The starting design is a 67-residue minibinder against a GFA family protein from Gammaproteobacteria. It rests its second and third helices on a helix of the target, while the loop between them meets a target loop. All structures and binding changes described here are computational predictions, not experimental observations.

Target: MSSKYGGCACGSVRYKVSGNPLSVHACHCTDCQTLSGSAFGLSMLLNAADIELTRGEPGINDFTASRDRMLRHYCPDCGVALWFSSPGDSSIVAVKPGTLDDTSSLRPIAHMWVRSAQPWLQLGDDVPVFQEQPTLAELLELAKKAGFG

Starting binder: NPPYTEEDFLAEAREIVKEFKKEHPGATAVEFEKEAKEKAKEILKEHPDFVFSPIAIVINLILIFLQ

Here is the predicted structure of the unmutated complex.
């Protein structure tokens, strides 16, 4: 896969993605609405080996939301979240793919937690929707069918 | 004790998947996920300093299963 570049809003922190993502999916849970300040959170799962910094260094928030402890990697200058990781896990990250330079081909392979989705959204019927969270096997199998993995 | 490496894990994971597919011909990844969760617990019990979290182990087992 070709390399993709991204970064924060102010340019202080930049990164490069060199691998094929494991998944790109949309979560409509209320934590993801809060964390994104938007209708949903889009996440791109990657092997950590497939992302590298090209400029600056993110700050890290270590916190708990709804019983999930997470590390939020963000630009210290402008505050934009770049990716999330789990404490004690060095192998998988969830990039916020809206921070990529080119977002024109981004499409989620699934929508989850749609039971709390904002009601004005029309999600279409071209990708699966889940009222709550799919299993990892369900998500990864859908991602593989969509060309990820 | 030599450290349990990612290479060691991947070799063990391939064997776990191979054995499961022999015992359960035609099983889906959804059906395998329960086994993957149990194996992740066993691996971390035997190798508590392994650098993968339980979720990362399960993700990798499922990815190997889907190959």
């Amino acid at each position: 896969m070709s390399s993709k570049y991204g970064g924060c809003a102010c340019g202080s922190v930049r990164y490069k993605v060199s691998g094929n993502p494991l998944s790109v999916h949309a979560c409509h849970c209320t934590d993801c609405q809060t964390l994104s300040g938007s209708a949903f959170g889009l996440s791109m799962l990657l092997n950590a080996a497939d992302i590298e910094l090209t400029r600056g260094e993110p700050g890290i928030n270590d916190f708990t939301a709804s019983r999930d402890r997470m590390l939020r990697h963000y630009c210290p200058d402008c505050g934009v979240a770049l990716w999330f990781s789990s404490p004690g896990d060095s192998s998988i990250v969830a990039v916020k793919p809206g921070t990529l330079d080119d977002t024109s081909s981004l499409r989620p392979i699934a929508h989850m937690w749609v039971r709390s989705a904002q009601p004005w959204l029309q999600l279409g019927d071209d990708v699966p929707v889940f009222q709550e969270q799919p299993t990892l096997a369900e998500l990864l199998e859908l991602a593989k069918k969509a060309g990820f993995g | 004790n030599p450290p349990y490496t990612e290479e060691d894990f991947l070799a063990e994971a391939r064997e776990i998947v191979k054995e499961f597919k022999k015992e359960h011909p035609g099983a889906t990844a959804v059906e395998f996920e329960k086994e993957a969760k149990e194996k992740a617990k066993e691996i971390l019990k035997e190798h508590p300093d392994f650098v993968f979290s339980p979720i990362a182990i399960v993700i990798n087992l499922i990815l190997i299963f889907l190959q």

The binder's third helix lays Val58, Ile59, Ile62, Leu63 and Leu66 over a hydrophobic patch formed by the target's Leu136, Ala137 and Leu140. From the second helix, Glu33 hydrogen-bonds to the target's Thr135 and the backbone just after it. Binder residues Phe52 and Ser53 meet the target loop at Ser91 and Asp89, respectively. Each trial mutates the reference, meaning the best binder so far, and is compared with it.

The first trial puts serine in place of Leu66, which lies against the target's Leu140 and Glu141 and hydrogen-bonds through its backbone to Lys144. Introduced into the binder, this mutation severely compromises predicted affinity. No reliable bound arrangement emerges, so there are no new contacts to inspect. A small polar side chain probably cannot cover Leu140 as leucine does.

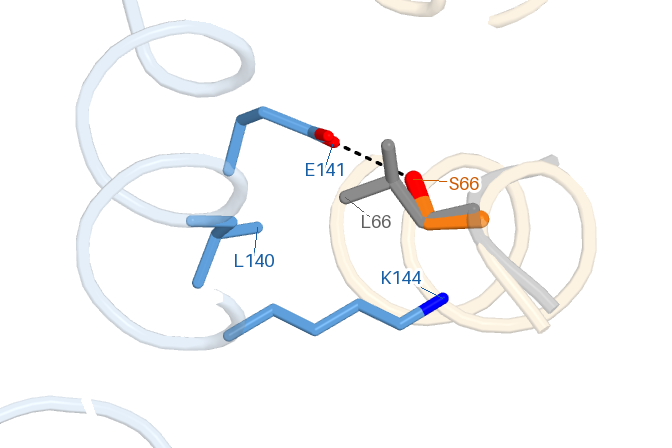
Serine in place of Leu66 near target Leu140, Glu141 and Lys144, with the old side chain gray, the new one orange and target residues blue. Dashes in these pictures mark polar contacts in a single prediction; the text goes by what most predictions agree on, which may be fewer bonds.

The next trial puts tyrosine in place of Asn60, a third-helix residue with no consistent target contact. This variant is predicted to bind better and becomes the reference. Tyr60 hydrogen-bonds to the target's Asn47 and the backbone of Ser91, and packs against Ser91 and Ile92. Binder Val51 also gains a backbone hydrogen bond with target Ser90, and Ile59 reaches Ile92. Tyrosine seems to suit this mixed surface by offering both a broad ring and a polar tip.

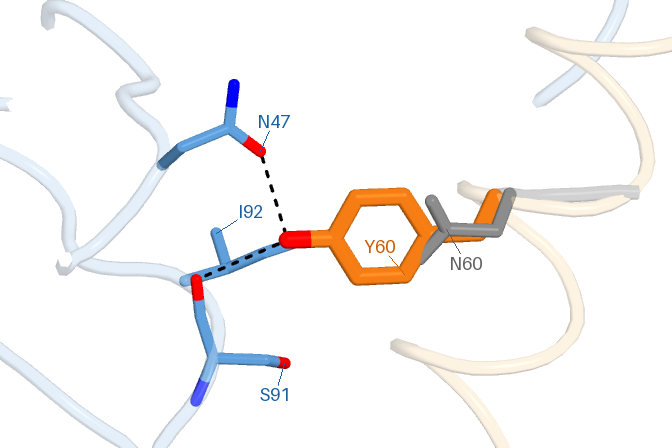
Tyrosine in place of Asn60, with target Asn47, Ser91 and Ile92.

Threonine then goes in place of Val30, in the second helix, which only grazes the target's Ala137 and Glu138. The variant's computed affinity is higher than the reference's, and Thr30 is carried forward alongside Tyr60. Threonine grazes the same residues, so the contacts do not explain the gain. A hydroxyl on a similarly shaped side chain may simply suit the interface's edge.

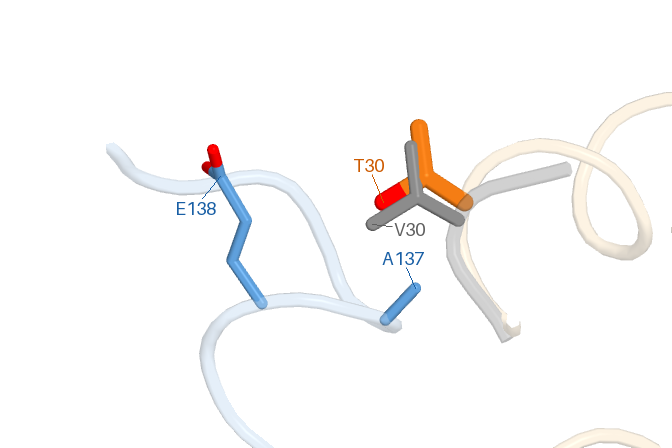
Threonine in place of Val30, with target Ala137 and Glu138.

Next comes glutamine in place of Leu63, which in the current reference rests on Leu22, in a target strand. The mutation is predicted to weaken binding greatly. Gln63 merely brushes the target's Leu22 and Gly149, and binder residues Val51 and Ser53 lose backbone hydrogen bonds to the target loop. An amide is probably a poor partner for this hydrophobic spot, and the disturbance appears to spread.

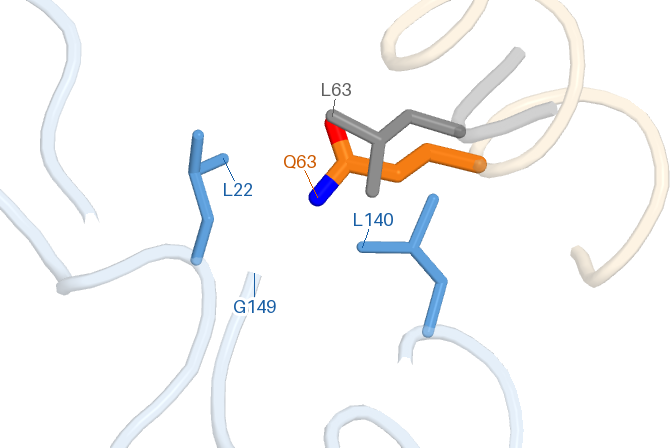
Glutamine in place of Leu63, with target Leu22, Leu140 and Gly149.

The following trial combines proline in place of Val51 with leucine in place of Ile62. Val51 touches the target's Ser90 and bonds to it through the backbone, while Ile62 covers Leu136, Ala137 and Leu140. Together, the mutations improve predicted affinity, and both enter the reference. Each new residue keeps its predecessor's contacts, leaving the gain unexplained. Proline may stiffen the loop, and leucine generally favors helices more than isoleucine does, but neither can be credited separately.

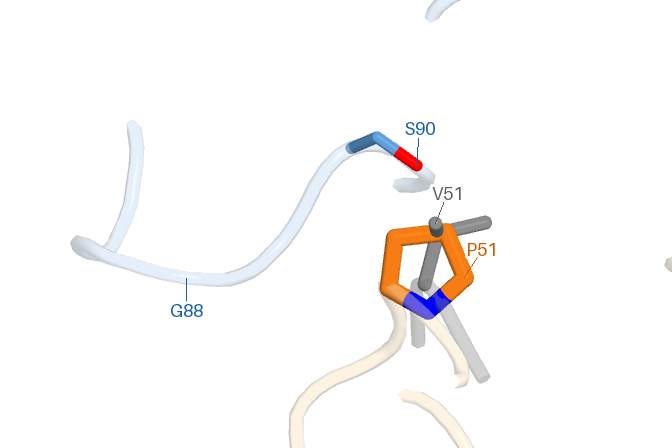
Proline in place of Val51, with target Gly88 and Ser90.

Another pair puts glutamate in place of Phe52, which leans on the target's Ser91, and methionine in place of Ile59, which spans Ile92, Leu136 and Leu140. This variant is expected to bind much worse. Glu52 hydrogen-bonds to Ser91 but brings its negative charge close to the target's Asp89, and Met59 no longer reaches Leu140. Repulsion and poorer hydrophobic coverage could both contribute.

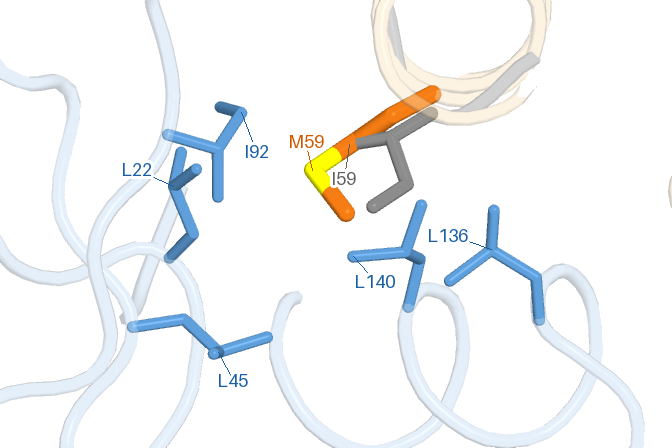
Methionine in place of Ile59, with target Leu22, Leu45, Ile92, Leu136 and Leu140.

Methionine in place of Glu33 is then tried with isoleucine in place of Ala56. Glu33 packs against the target's Leu136 and Ala137 and hydrogen-bonds to their backbone, while Ala56, in the third helix, touches Ile92. Modelled affinity is far lower than the reference's. The variant has no dependable placement on the target. Methionine cannot replace the carboxylate's hydrogen bonds, and isoleucine may crowd a space that fits alanine, but this trial cannot separate the effects.

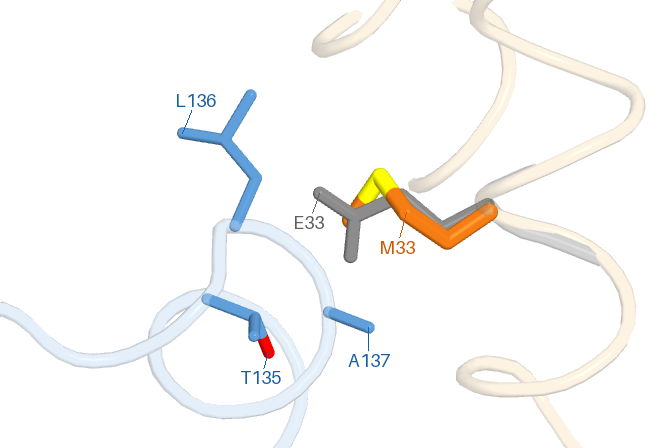
Methionine in place of Glu33, laid onto the earlier design's pose, with target Thr135, Leu136 and Ala137.

Back in the binder's loop, lysine goes in place of Ser53, which sits against the target's Asp89 and bonds to it through the backbone. The prediction is weaker binding. Lys53 keeps those contacts, touches the target's Gly88 and hydrogen-bonds to the backbone of Pro87, but forms no salt bridge with Asp89. Meanwhile, binder Glu33 loses its bond to target Leu136. The longer side chain may shift the binder at a cost its added contacts do not repay.

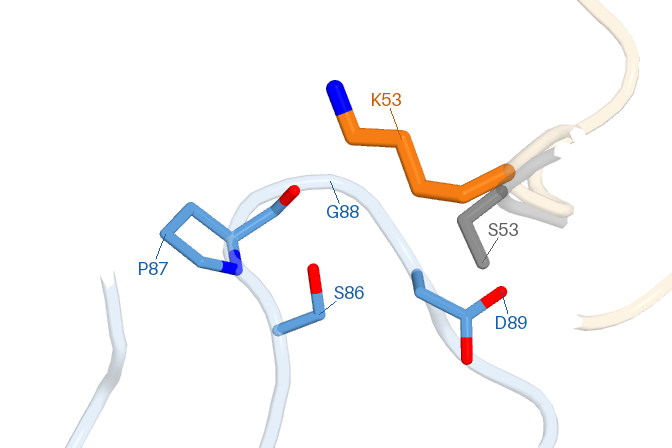
Lysine in place of Ser53, with target Ser86, Pro87, Gly88 and Asp89.

Methionine in place of Glu33 now appears alone, at the position that hydrogen-bonds to the backbone of the target's Leu136 and Ala137. By itself, it sharply reduces predicted affinity. Met33 packs against the target's Thr135, Leu136 and Ala137 without those bonds, and binder Ala56 and Val58 lose their target contacts. Backbone NH groups at the start of a helix lack partners within it, so glutamate probably caps the target helix in a way methionine cannot. This mutation could be enough to account for the earlier pair's loss.

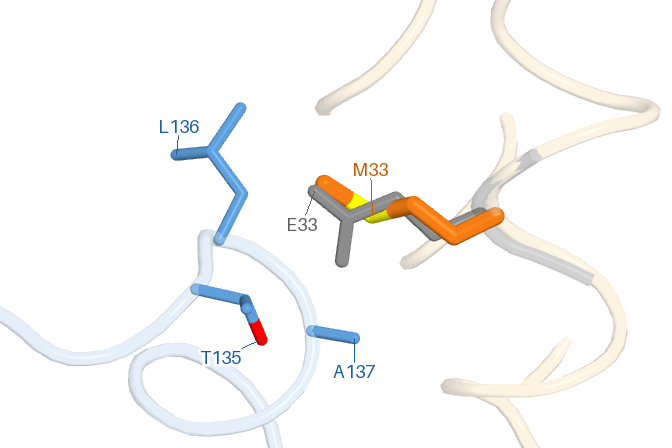
Methionine in place of Glu33, with target Thr135, Leu136 and Ala137.

The next variant has asparagine in place of Thr30, which skims the target's Ala137, and tyrosine in place of Leu66, which covers Leu140 and Glu141. It is predicted to bind far less well. Asn30 hydrogen-bonds to the target's Thr135, and Tyr66 to Glu141 and the backbone of Ala137. However, Tyr66 misses Leu140, binder Ile59 loses it too, and binder Leu63 leaves target Leu22. The new polar bonds apparently do not make up for lost hydrophobic packing, though either mutation could be responsible.

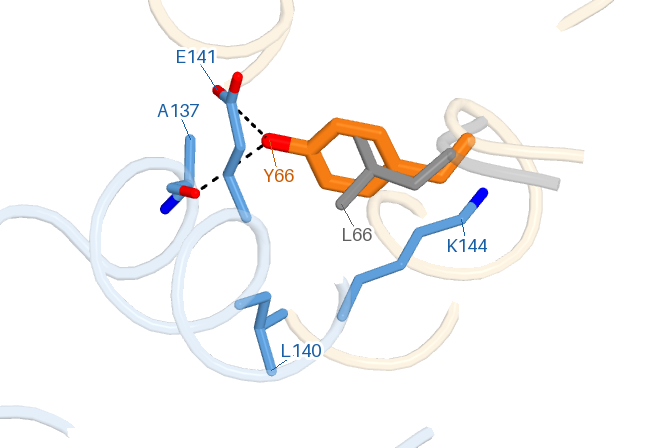
Tyrosine in place of Leu66, with target Ala137, Leu140, Glu141 and Lys144.

Valine in place of Leu66 puts a shorter, still hydrophobic side chain where leucine meets the target's Leu140 and Glu141. Its computed affinity falls well below the reference's. Val66 touches Glu141 and Lys144 and keeps the backbone bond to Lys144, but neither it nor binder Ile59 contacts Leu140. Taken with the serine and tyrosine variants, this suggests that the position needs leucine's reach and shape as well as its hydrophobicity.

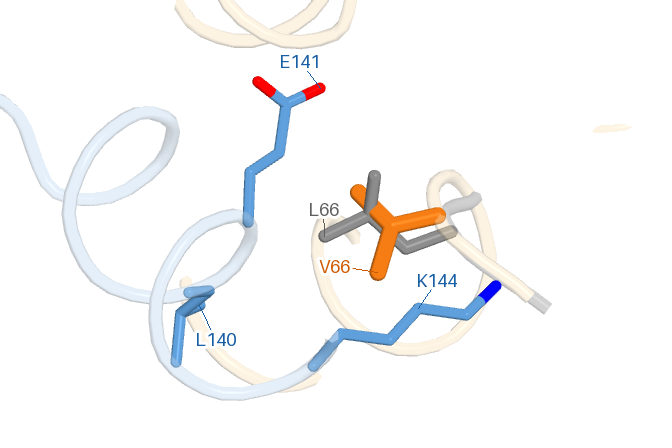
Valine in place of Leu66, with target Leu140, Glu141 and Lys144.

Glutamine then goes in place of Tyr60, which links the target's Asn47, Ser91 and Ile92. The mutation is predicted to weaken binding. Gln60 keeps the hydrogen bond to Asn47 but gives up Ser91 and Ile92, and binder Ala56 and Ile59 also lose Ile92. The Asn47 bond alone thus seems insufficient, and the ring probably helps seat the neighboring residues.

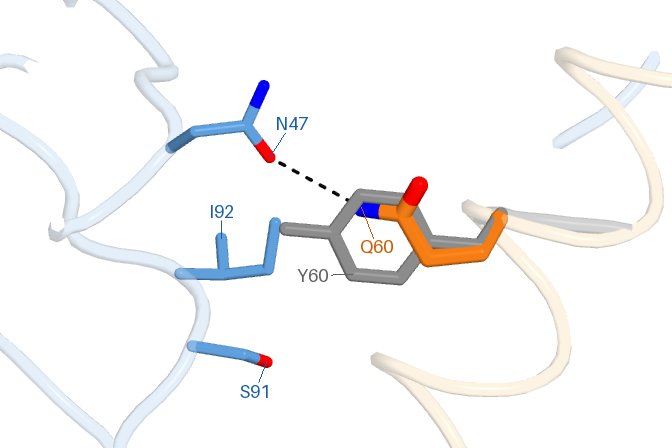
Glutamine in place of Tyr60, with target Asn47, Ser91 and Ile92.

The following trial puts serine in place of both Phe52 and Tyr60, the aromatic residues that rest on the target's Ser91. Predicted affinity is heavily compromised. Neither serine keeps a stable target contact. Binder Ser53 and Ile55 find new hydrogen bonds to the target loop, but Pro51 loses its bonds to target Ser90. Removing both rings probably leaves this loop poorly supported, though their individual shares are unknown.

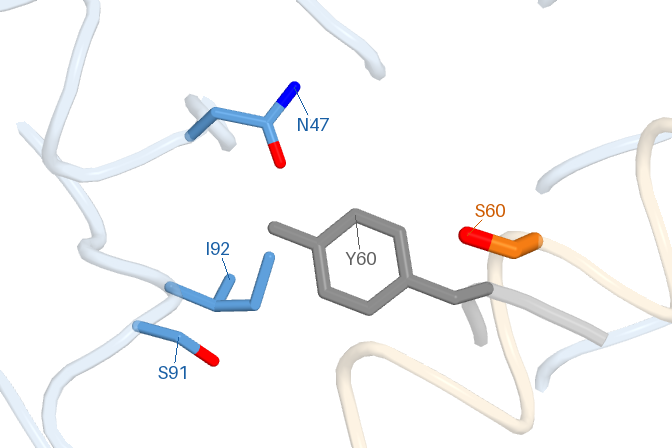
Serine in place of Tyr60, with target Asn47, Ser91 and Ile92.

Next, leucine in place of Ala29 accompanies threonine in place of Val58. Ala29, in the second helix, touches the target's Glu141, and Val58 touches Leu136. This variant is expected to bind worse. Leu29 adds contact with Ala137 and Thr58 stays on Leu136, but binder residues 59, 62 and 63 lose the target's Leu140, Ala137 and Leu22, respectively. Extra bulk at 29 may lever the third helix away, or a hydroxyl at 58 may sit poorly against leucine.

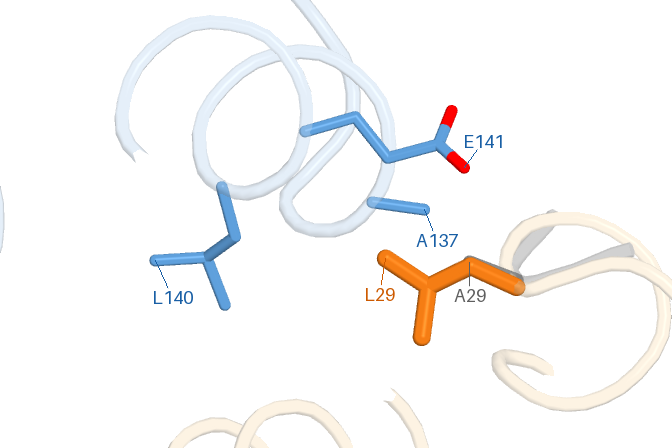
Leucine in place of Ala29, with target Ala137, Leu140 and Glu141.

Tryptophan in place of Phe52 enlarges the ring that lies against the target's Ser91. Modelled affinity is lower than the reference's. Trp52 still packs there, but binder Tyr60 loses both its packing and its hydrogen bond to Ser91. The two binder residues seem to share limited room, with the larger ring displacing its neighbor.

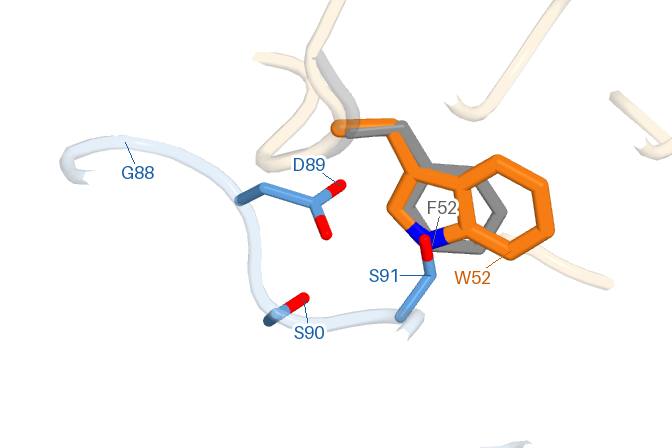
Tryptophan in place of Phe52, with target Gly88, Asp89, Ser90 and Ser91.

Methionine in place of Phe52 is then paired with histidine in place of Tyr60, changing both contacts with the target's Ser91 and the tyrosine's links to Asn47 and Ile92. The prediction is much weaker binding. Met52 scarcely reaches Ser91, His60 only brushes Asn47, and the backbone-to-backbone bond between binder Pro51 and target Ser90 disappears. A flexible chain and a smaller ring probably cannot fill the same space, though neither is tested alone.

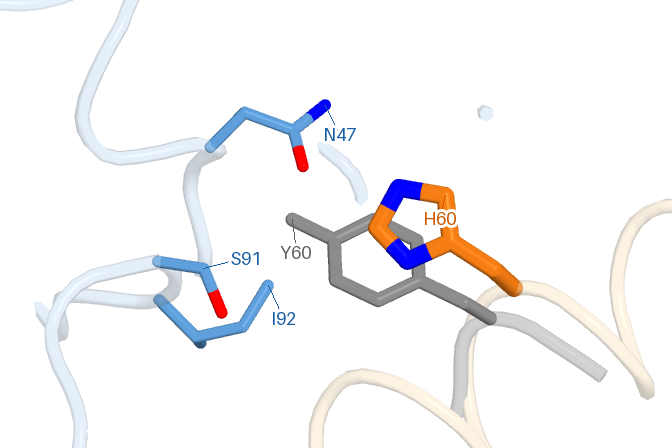
Histidine in place of Tyr60, with target Asn47, Ser91 and Ile92.

The best design overall carries threonine in place of Val30, proline in place of Val51, tyrosine in place of Asn60 and leucine in place of Ile62. It is predicted to bind far better than the starting design, with a confidently modelled interface.

Final binder: NPPYTEEDFLAEAREIVKEFKKEHPGATATEFEKEAKEKAKEILKEHPDFPFSPIAIVIYLLLIFLQ

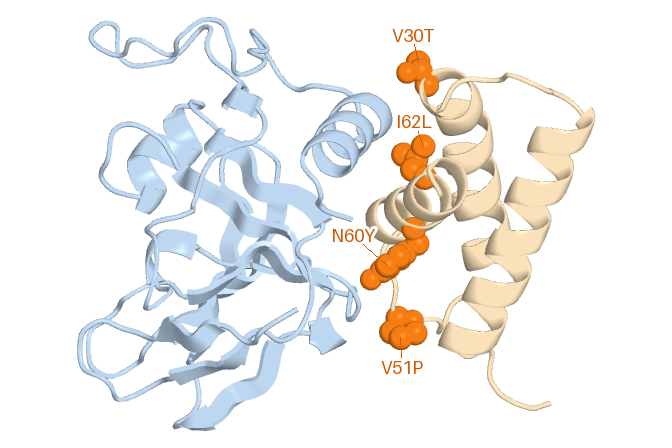
The final complex, with the target pale blue, the binder pale orange and side chains that differ from the start as orange spheres.

For this target, the predictions favor a close-fitting hydrophobic face over its Leu22, Ile92, Leu136, Ala137 and Leu140. The binder supplies this with Val58, Ile59, Leu62, Leu63 and Leu66, and the evidence for leucine is clearest at 63 and 66. They also favor glutamate at binder position 33 to hydrogen-bond with the start of the target helix, and tyrosine at 60 to join the target's Asn47, Ser91 and Ile92.

In the binder's loop, the preferred arrangement is proline at 51, phenylalanine at 52 and serine at 53, preserving backbone bonds to the target's Asp89 and Ser90. Threonine suits the edge at binder position 30, and alanine is the cautious choice at 29 and 56, where larger residues appear only in paired mutations. The predictions argue against polar or shortened side chains on the hydrophobic face, extra bulk at 52 or 53 and, more tentatively, negative charge near the target's Asp89. Added hydrogen bonds are unlikely to help when they come at the expense of packing on the target's Leu140.